Editing a minibinder against an Adlercreutzia protein

The target is a nucleotidyltransferase domain-containing protein from Adlercreutzia.

Target sequence: MENSAIRTPAHPVGISDGLIEELASAIAGRVPGVRELILFGSRADGTYSSDSDLDLFVLVDGYERDRLHTTMACAAAAAAPARRRGLKRDVIAASVGDYRQRRAMAGSVEQEVYLKGVTIYAA

Starting binder: MRREDVEKIKNLLMSFVRYVTRDPDFPRSEVYRYFYRIYEALERARASRRIFDLLRDLYDDLIYNGDYDNREIKRRVKRALDKIYREVEREA

Backbone model:
Amino acid sequence: MENSAIRTPAHPVGISDGLIEELASAIAGRVPGVRELILFGSRADGTYSSDSDLDLFVLVDGYERDRLHTTMACAAAAAAPARRRGLKRDVIAASVGDYRQRRAMAGSVEQEVYLKGVTIYAA
Amino acid sequence: MRREDVEKIKNLLMSFVRYVTRDPDFPRSEVYRYFYRIYEALERARASRRIFDLLRDLYDDLIYNGDYDNREIKRRVKRALDKIYREVEREA
């Protein structure tokens, strides 16, 4: 993993630099075609507590099989980094095409990510 | 599939049905946790592609395609999980 791909957040977020590096290494190193890792939810906007989930969106070039398998692979890759910090991970993956289509849809996770997400890795 | 793997999958599917039918809300994170556990159990059991395709269809319906009210989501989830349960039994 190239350190130049890690993105330092413009404002404080609810995860450490070490966790950012571990998530980027684990997900982008194991899952093909990762474009971005985007933190969202309370840890991105600063409203988190110690009990808050780690909400992570993984933008990929395309699915090797389907959306389910890609999301499960990303979630599996994120499991150990999250567990080491006592965090419950909530990981969703989407292709660039699905993201572009769905970010215009009110109530979608893609819209939340588009409007409020914090990119922590970009290939 | 091994008998113990089948029983674990059936229990997880029943738990998901009960969760969907009992709670007035079912937050995205809890739905994903059920998918993670069921998916892992199916992989361990070496479940058929057909069963994985049914789980994928439910995932897409709920997560990507669903613009449904709570009552319709619950109905769709229960129907899909019952179908997956029957297919697991057929392969047992």

All structures and binding outcomes here are computed predictions, and none has been checked by experiment.

Q: Would Y59F, in the binder's third helix, change predicted binding compared with the starting design?

A: Yes, the mutant is predicted to bind more strongly. Y59 lies against target R67 and L68 and hydrogen bonds to T71. Phenylalanine lacks the hydroxyl but packs against all three, suggesting that the ring is what this site needs. Binder S29 and I63 gain contacts with target D90 and I92, respectively, while binder D60 and Y64 loosen their hold on target R67. This mutant becomes the template, the best design so far, on which further edits are made.

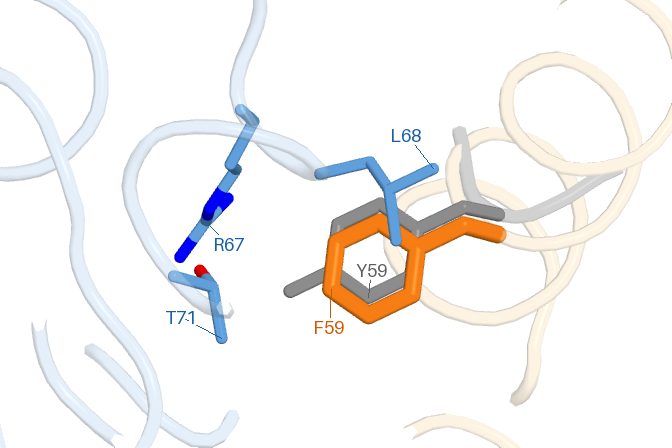
Y59F beside target R67, L68 and T71, with the old side chain in gray, the new one in orange and target residues in blue. Here and below, any dashes link polar atoms that lie close in one sampled model; the description keeps to bonds found in a majority of the models.

Q: Is the target expected to be bound less tightly after L55Y and Y64F?

A: Yes, far less tightly. Both edits are in the third helix. L55 rests on target L68, which the bulkier tyrosine only grazes. F64 stays against target R102 but loses the hydrogen bond and packing that Y64 has with target D98. The salt bridge from binder R33 to target D53 also goes, although others form elsewhere. Either edit could be responsible, and neither is kept.

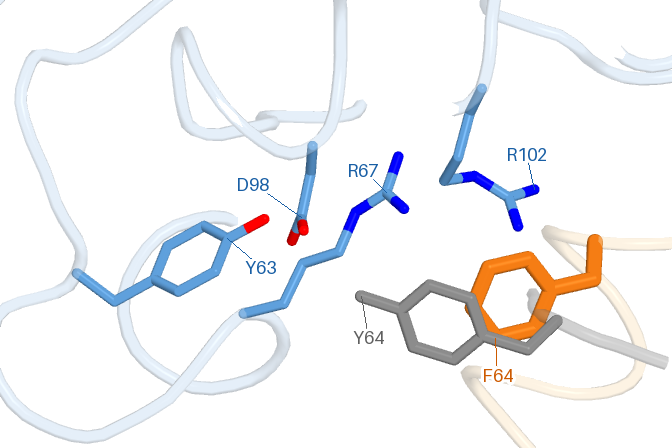
Y64F with target Y63, R67, D98 and R102.

Q: Does I63L make the modelled association less stable?

A: No, predicted stability is about the same. Leucine keeps this third-helix position's contact with target R67 and its backbone hydrogen bond to R102, but no longer reaches I92. A backbone bond needs no particular side chain, which may help explain the tolerance. With nothing gained, the template keeps I63.

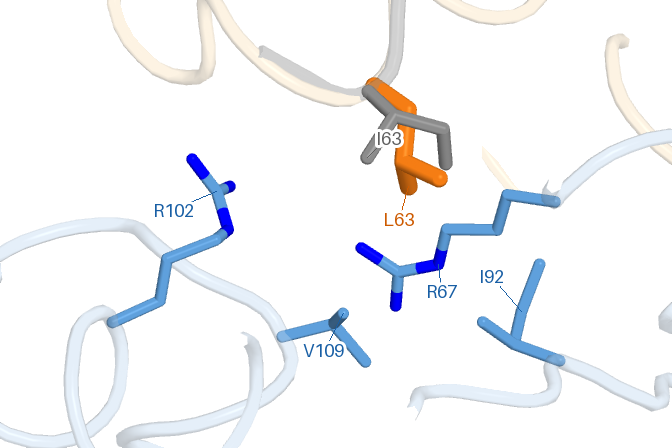
I63L with target R67, I92, R102 and V109.

Q: Would Y39A leave the binder with a different predicted hold on the target?

A: Yes, a much weaker one. From the binder's second helix, Y39 covers L68, H69 and M72 on a target helix and hydrogen bonds to H69. Alanine reaches only M72. The binder shifts, and its L55 comes away from target L68. A large side chain seems necessary to cover this patch and hold the orientation, so Y39 stays.

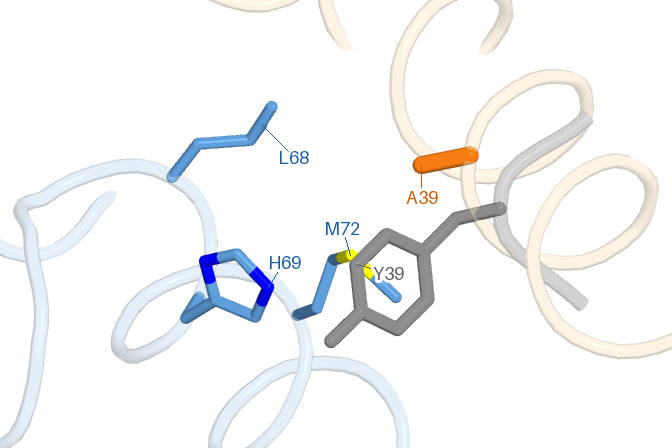
Y39A with target L68, H69 and M72.

Q: Will R56Y loosen the predicted grip on the target?

A: Yes, greatly. R56, in the third helix, lies along target D66 and L68 and forms a salt bridge with D66. Tyrosine offers neither the positive charge nor the flexible chain, a plausible reason for the loss. The mutant cannot be placed reliably on the target, so its contacts are unknown. The edit is dropped.

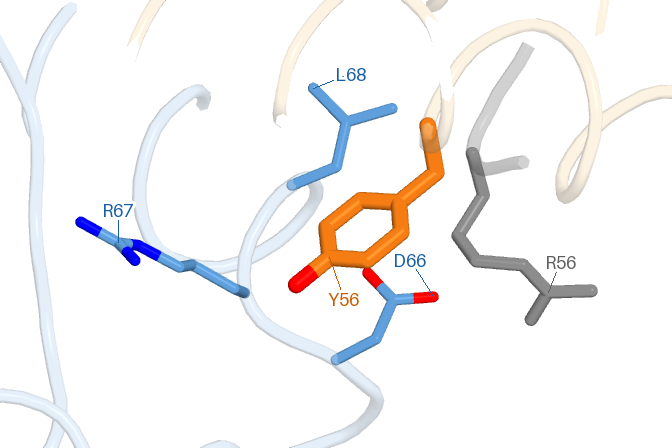
R56Y with target D66, R67 and L68.

Q: Do Y32N and Y39I together destabilize the modelled complex?

A: Yes, it is predicted to be far less stable. Both edits remove rings from the second helix. Y32 packs against D90 and I92 on a target strand, whereas asparagine makes only a hydrogen bond to D90. I39 still touches target L68 and M72 but loses H69 entirely. Reduced surface coverage is a likely cause, though the two effects cannot be separated. Both tyrosines stay.

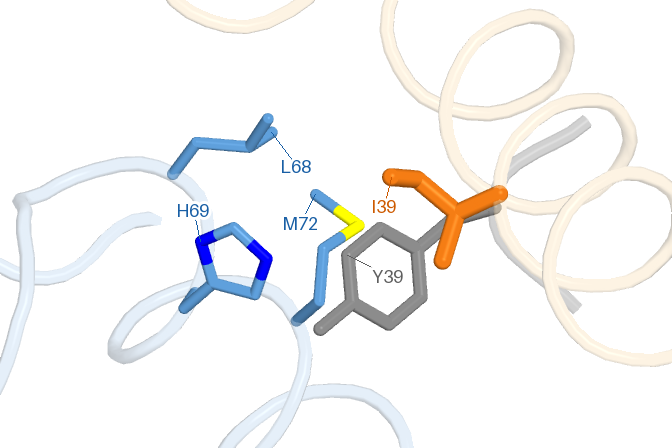
Y39I with target L68, H69 and M72.

Q: Would Y36H with D60I bind any differently from the template in the prediction?

A: Yes, much more weakly. Y36, in the second helix, packs against target M72, A75 and R89 and hydrogen bonds to the backbone of V91. The shorter histidine instead touches target A76 and hydrogen bonds to R89. In the third helix, D60 only brushes target R67, and isoleucine makes no lasting contact. Losing the tyrosine's link between target helix and strand looks the likelier cause, but D60I may contribute. Neither is carried forward.

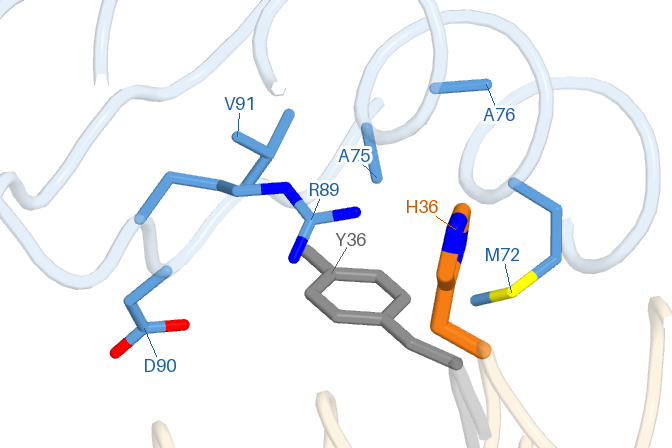
Y36H with target M72, A75, A76, R89, D90 and V91.

Q: Will the target be held less tightly in the model after F59V?

A: Yes, far less tightly. The phenylalanine ring spans target R67, L68 and T71, while the valine mutant has no dependable bound arrangement to inspect. Valine is hydrophobic too, but probably too short to fill the space that tyrosine and phenylalanine occupy, and it is less suited to a helix. F59 stays.

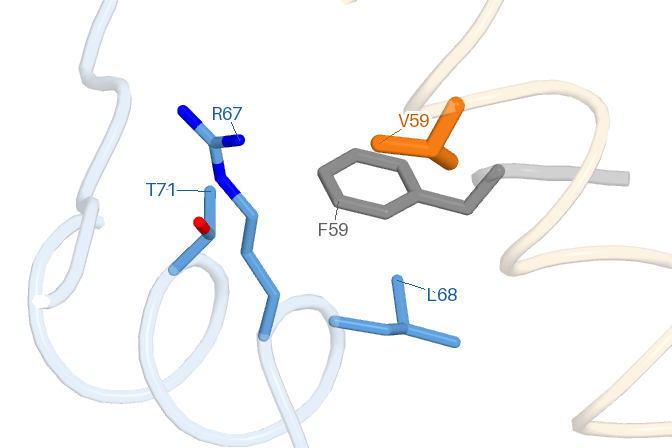
F59V with target R67, L68 and T71.

Q: Does R28E make the predicted association less stable?

A: Yes, it becomes less stable. R28, in the second helix, lies against target F40 and forms a salt bridge with D90. Glutamate has no persistent contact, and neighboring binder S29 also leaves target D90. A negative side chain cannot pair with that aspartate, which likely accounts for part of the loss. The template keeps R28.

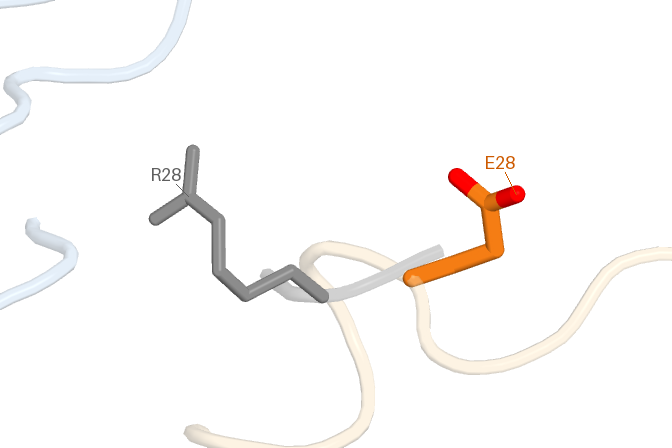
R28E with the old binder laid onto the new pose and no target residue near enough to draw.

Q: Would R28K and D67L together alter predicted binding?

A: Yes, they weaken it greatly. Lysine retains the positive charge, yet keeps neither the packing on target F40 nor the salt bridge to D90. Arginine's longer reach and flat, charged tip may matter here. Binder D67, in a loop, only skims target A106, and leucine makes no regular contact. The loop edit could still share the blame, and both are discarded.

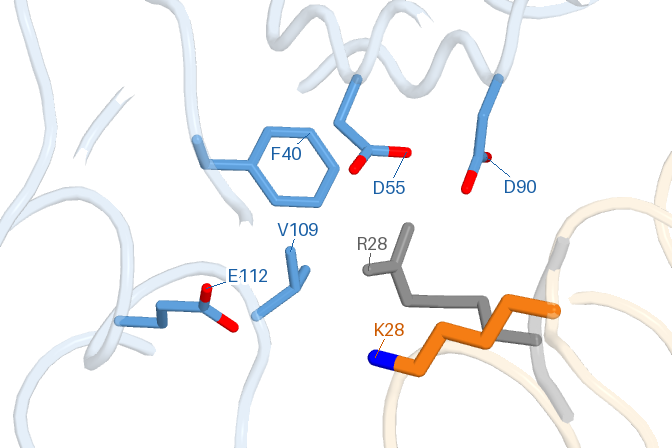
R28K with target F40, D55, D90, V109 and E112.

Q: Is binding expected to be less tight after Y39F and F59M?

A: Yes, much less tight. Y39F removes the hydroxyl available for hydrogen bonding to target H69. F59M replaces the ring on target R67, L68 and T71 with a flexible chain. The mutant's placement is too uncertain to show which change matters, so this does not establish that the Y39 hydroxyl is essential. The template is unchanged.

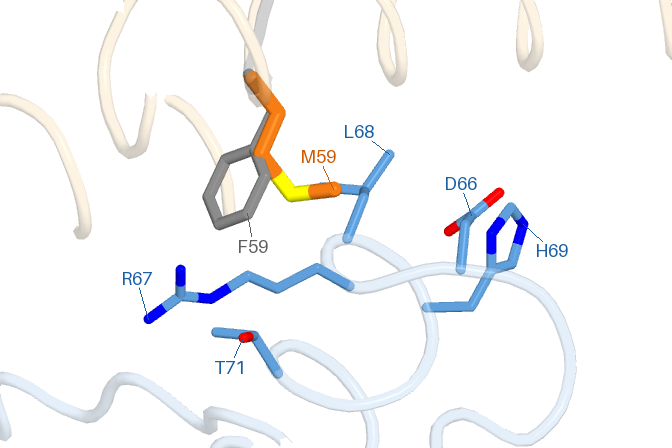
F59M with target D66, R67, L68, H69 and T71, the mutant laid onto the earlier design's pose.

Q: Do E40D and L55I lower the computed stability of the complex?

A: Yes, by a large margin. Binder position 40, in the second helix, has no sustained target contact as either acid. I55 scarcely reaches target L68, where leucine packs, and the salt bridge from binder R33 to target D53 disappears. Isoleucine branches closer to the backbone and may fit poorly, though aspartate could also weaken its own helix. Neither edit is kept.

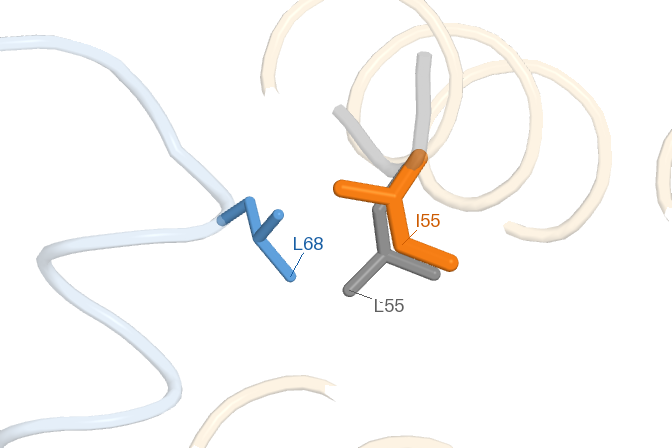
L55I with target L68.

Q: Would Y39K with R49L change how strongly the binder is predicted to bind?

A: Yes, it is expected to bind far more weakly. R49L removes a third-helix positive charge near target R65, which in principle eases repulsion. Y39K puts a charged chain in place of the ring on target L68, H69 and M72. No trustworthy bound structure emerges. The result fits the other losses seen when Y39 is replaced, but neither edit is isolated, and both are dropped.

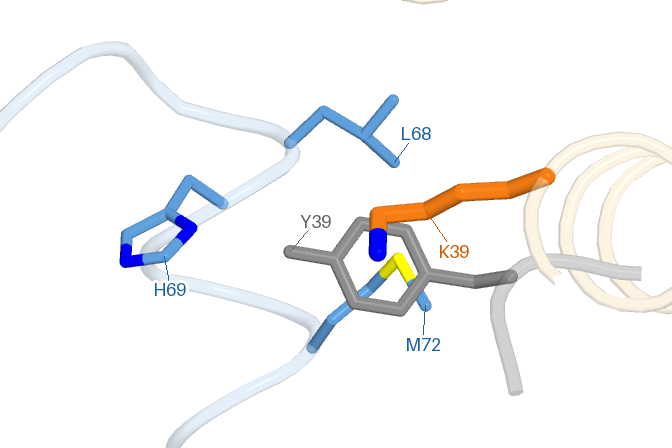
Y39K with target L68, H69 and M72.

Q: Will the target be bound less tightly after R28Q, according to the prediction?

A: Yes, less tightly. Glutamine loses arginine's packing on target F40 and its salt bridge to D90, leaving only a faint contact with target V109. Since a neutral residue also falls short, repulsion is probably not the whole story for R28E. Arginine's own contacts appear to help, and R28 stays.

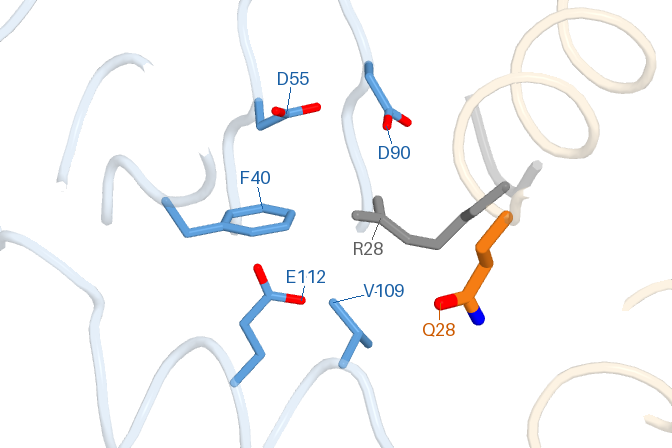
R28Q with target F40, D55, D90, V109 and E112.

Q: Does L55F make the modelled association less stable?

A: Yes, far less stable. Phenylalanine still packs against target L68, so the local contact does not explain the loss. Farther off, binder S29 leaves target D90 and binder R33 leaves D53 and K88, while binder E30 and E43 form salt bridges with target K88 and R65, respectively. Alongside the tyrosine and isoleucine mutants, this suggests that leucine's shape helps seat the binder. L55 stays.

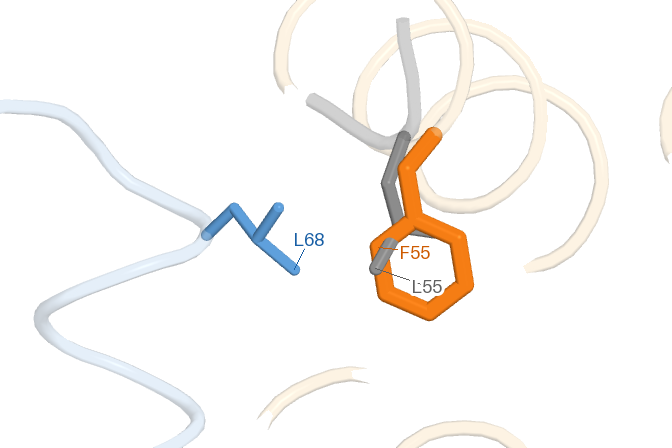
L55F with target L68.

Q: Would R49E and Y64R together make a difference to predicted binding?

A: Yes, it becomes much weaker. E49 turns a like-charge encounter with target R65 into a salt bridge. R64, however, loses the tyrosine's hydrogen bond and packing with target D98 and brings a positive charge close to target R102, keeping a backbone hydrogen bond to it. The cost at position 64 may outweigh the new bridge, but R49E is not tested alone. Neither is adopted.

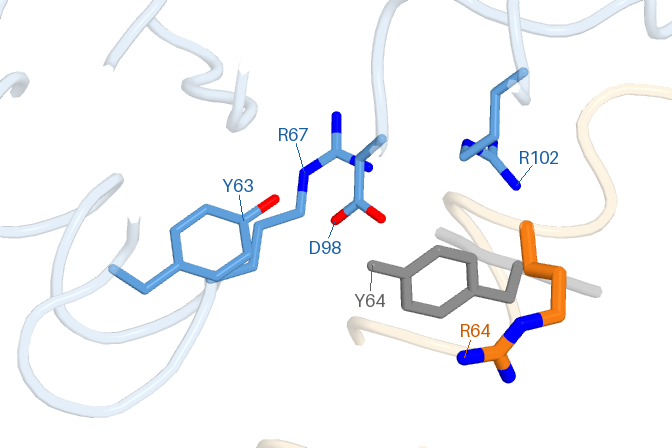
Y64R with target Y63, R67, D98 and R102.

Q: Is the target expected to be held less tightly after I63T and G66I?

A: No, more tightly. Threonine gives up isoleucine's packing on target R67 and I92 and the backbone bond to R102, and hydrogen bonds to R67 instead. Binder position 66, in a loop, has no lasting target contact before or after. Binder R28 gains packing on target I92 and V109, and binder Y32 on target T71, while binder Y64 loses its hydrogen bond to target D98. A small polar residue may suit R67, or isoleucine may stiffen the loop, so the credit cannot be assigned. Both edits enter the template.

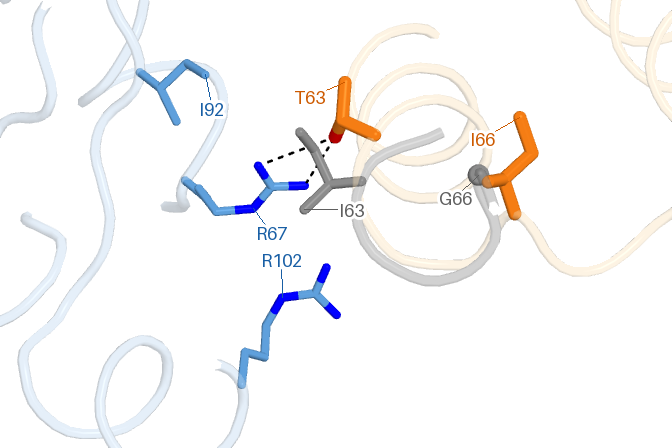
I63T and G66I with target R67, I92 and R102.

The best design overall carries Y59F, I63T and G66I. It is predicted to bind far better than the starting design, and its interface is modelled with confidence.

Final binder: MRREDVEKIKNLLMSFVRYVTRDPDFPRSEVYRYFYRIYEALERARASRRIFDLLRDLFDDLTYNIDYDNREIKRRVKRALDKIYREVEREA

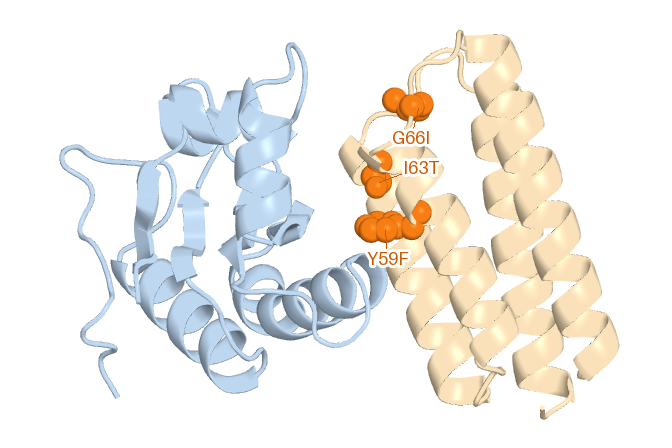
The whole final complex, with the target in pale blue, the binder in pale orange and side chains that differ from the start as orange spheres.

The predictions favor broad, well-fitted coverage of the target helix running from R67 to A75. On the binder, that means phenylalanine at 59, tyrosine at 39 and leucine at 55, all meeting target L68. They also favor keeping Y32 and Y36, which link that helix to the target strand bearing V91 and I92, although these two are changed only in paired edits.

Around this core, the predictions favor arginine at binder 28, by target F40 and D90, and at binder 56, by target D66 and L68. Tyrosine remains the preferred choice at binder 64, near target D98 and R102, again on paired evidence. Binder 63 is more forgiving: leucine is tolerated, and threonine is favored when accompanied by isoleucine at 66.

The models argue against shrinking the interface aromatics, reshaping L55 or replacing either of those arginines. They also caution against trusting a new salt bridge alone, since several mutants gain one and are still predicted to bind much more weakly.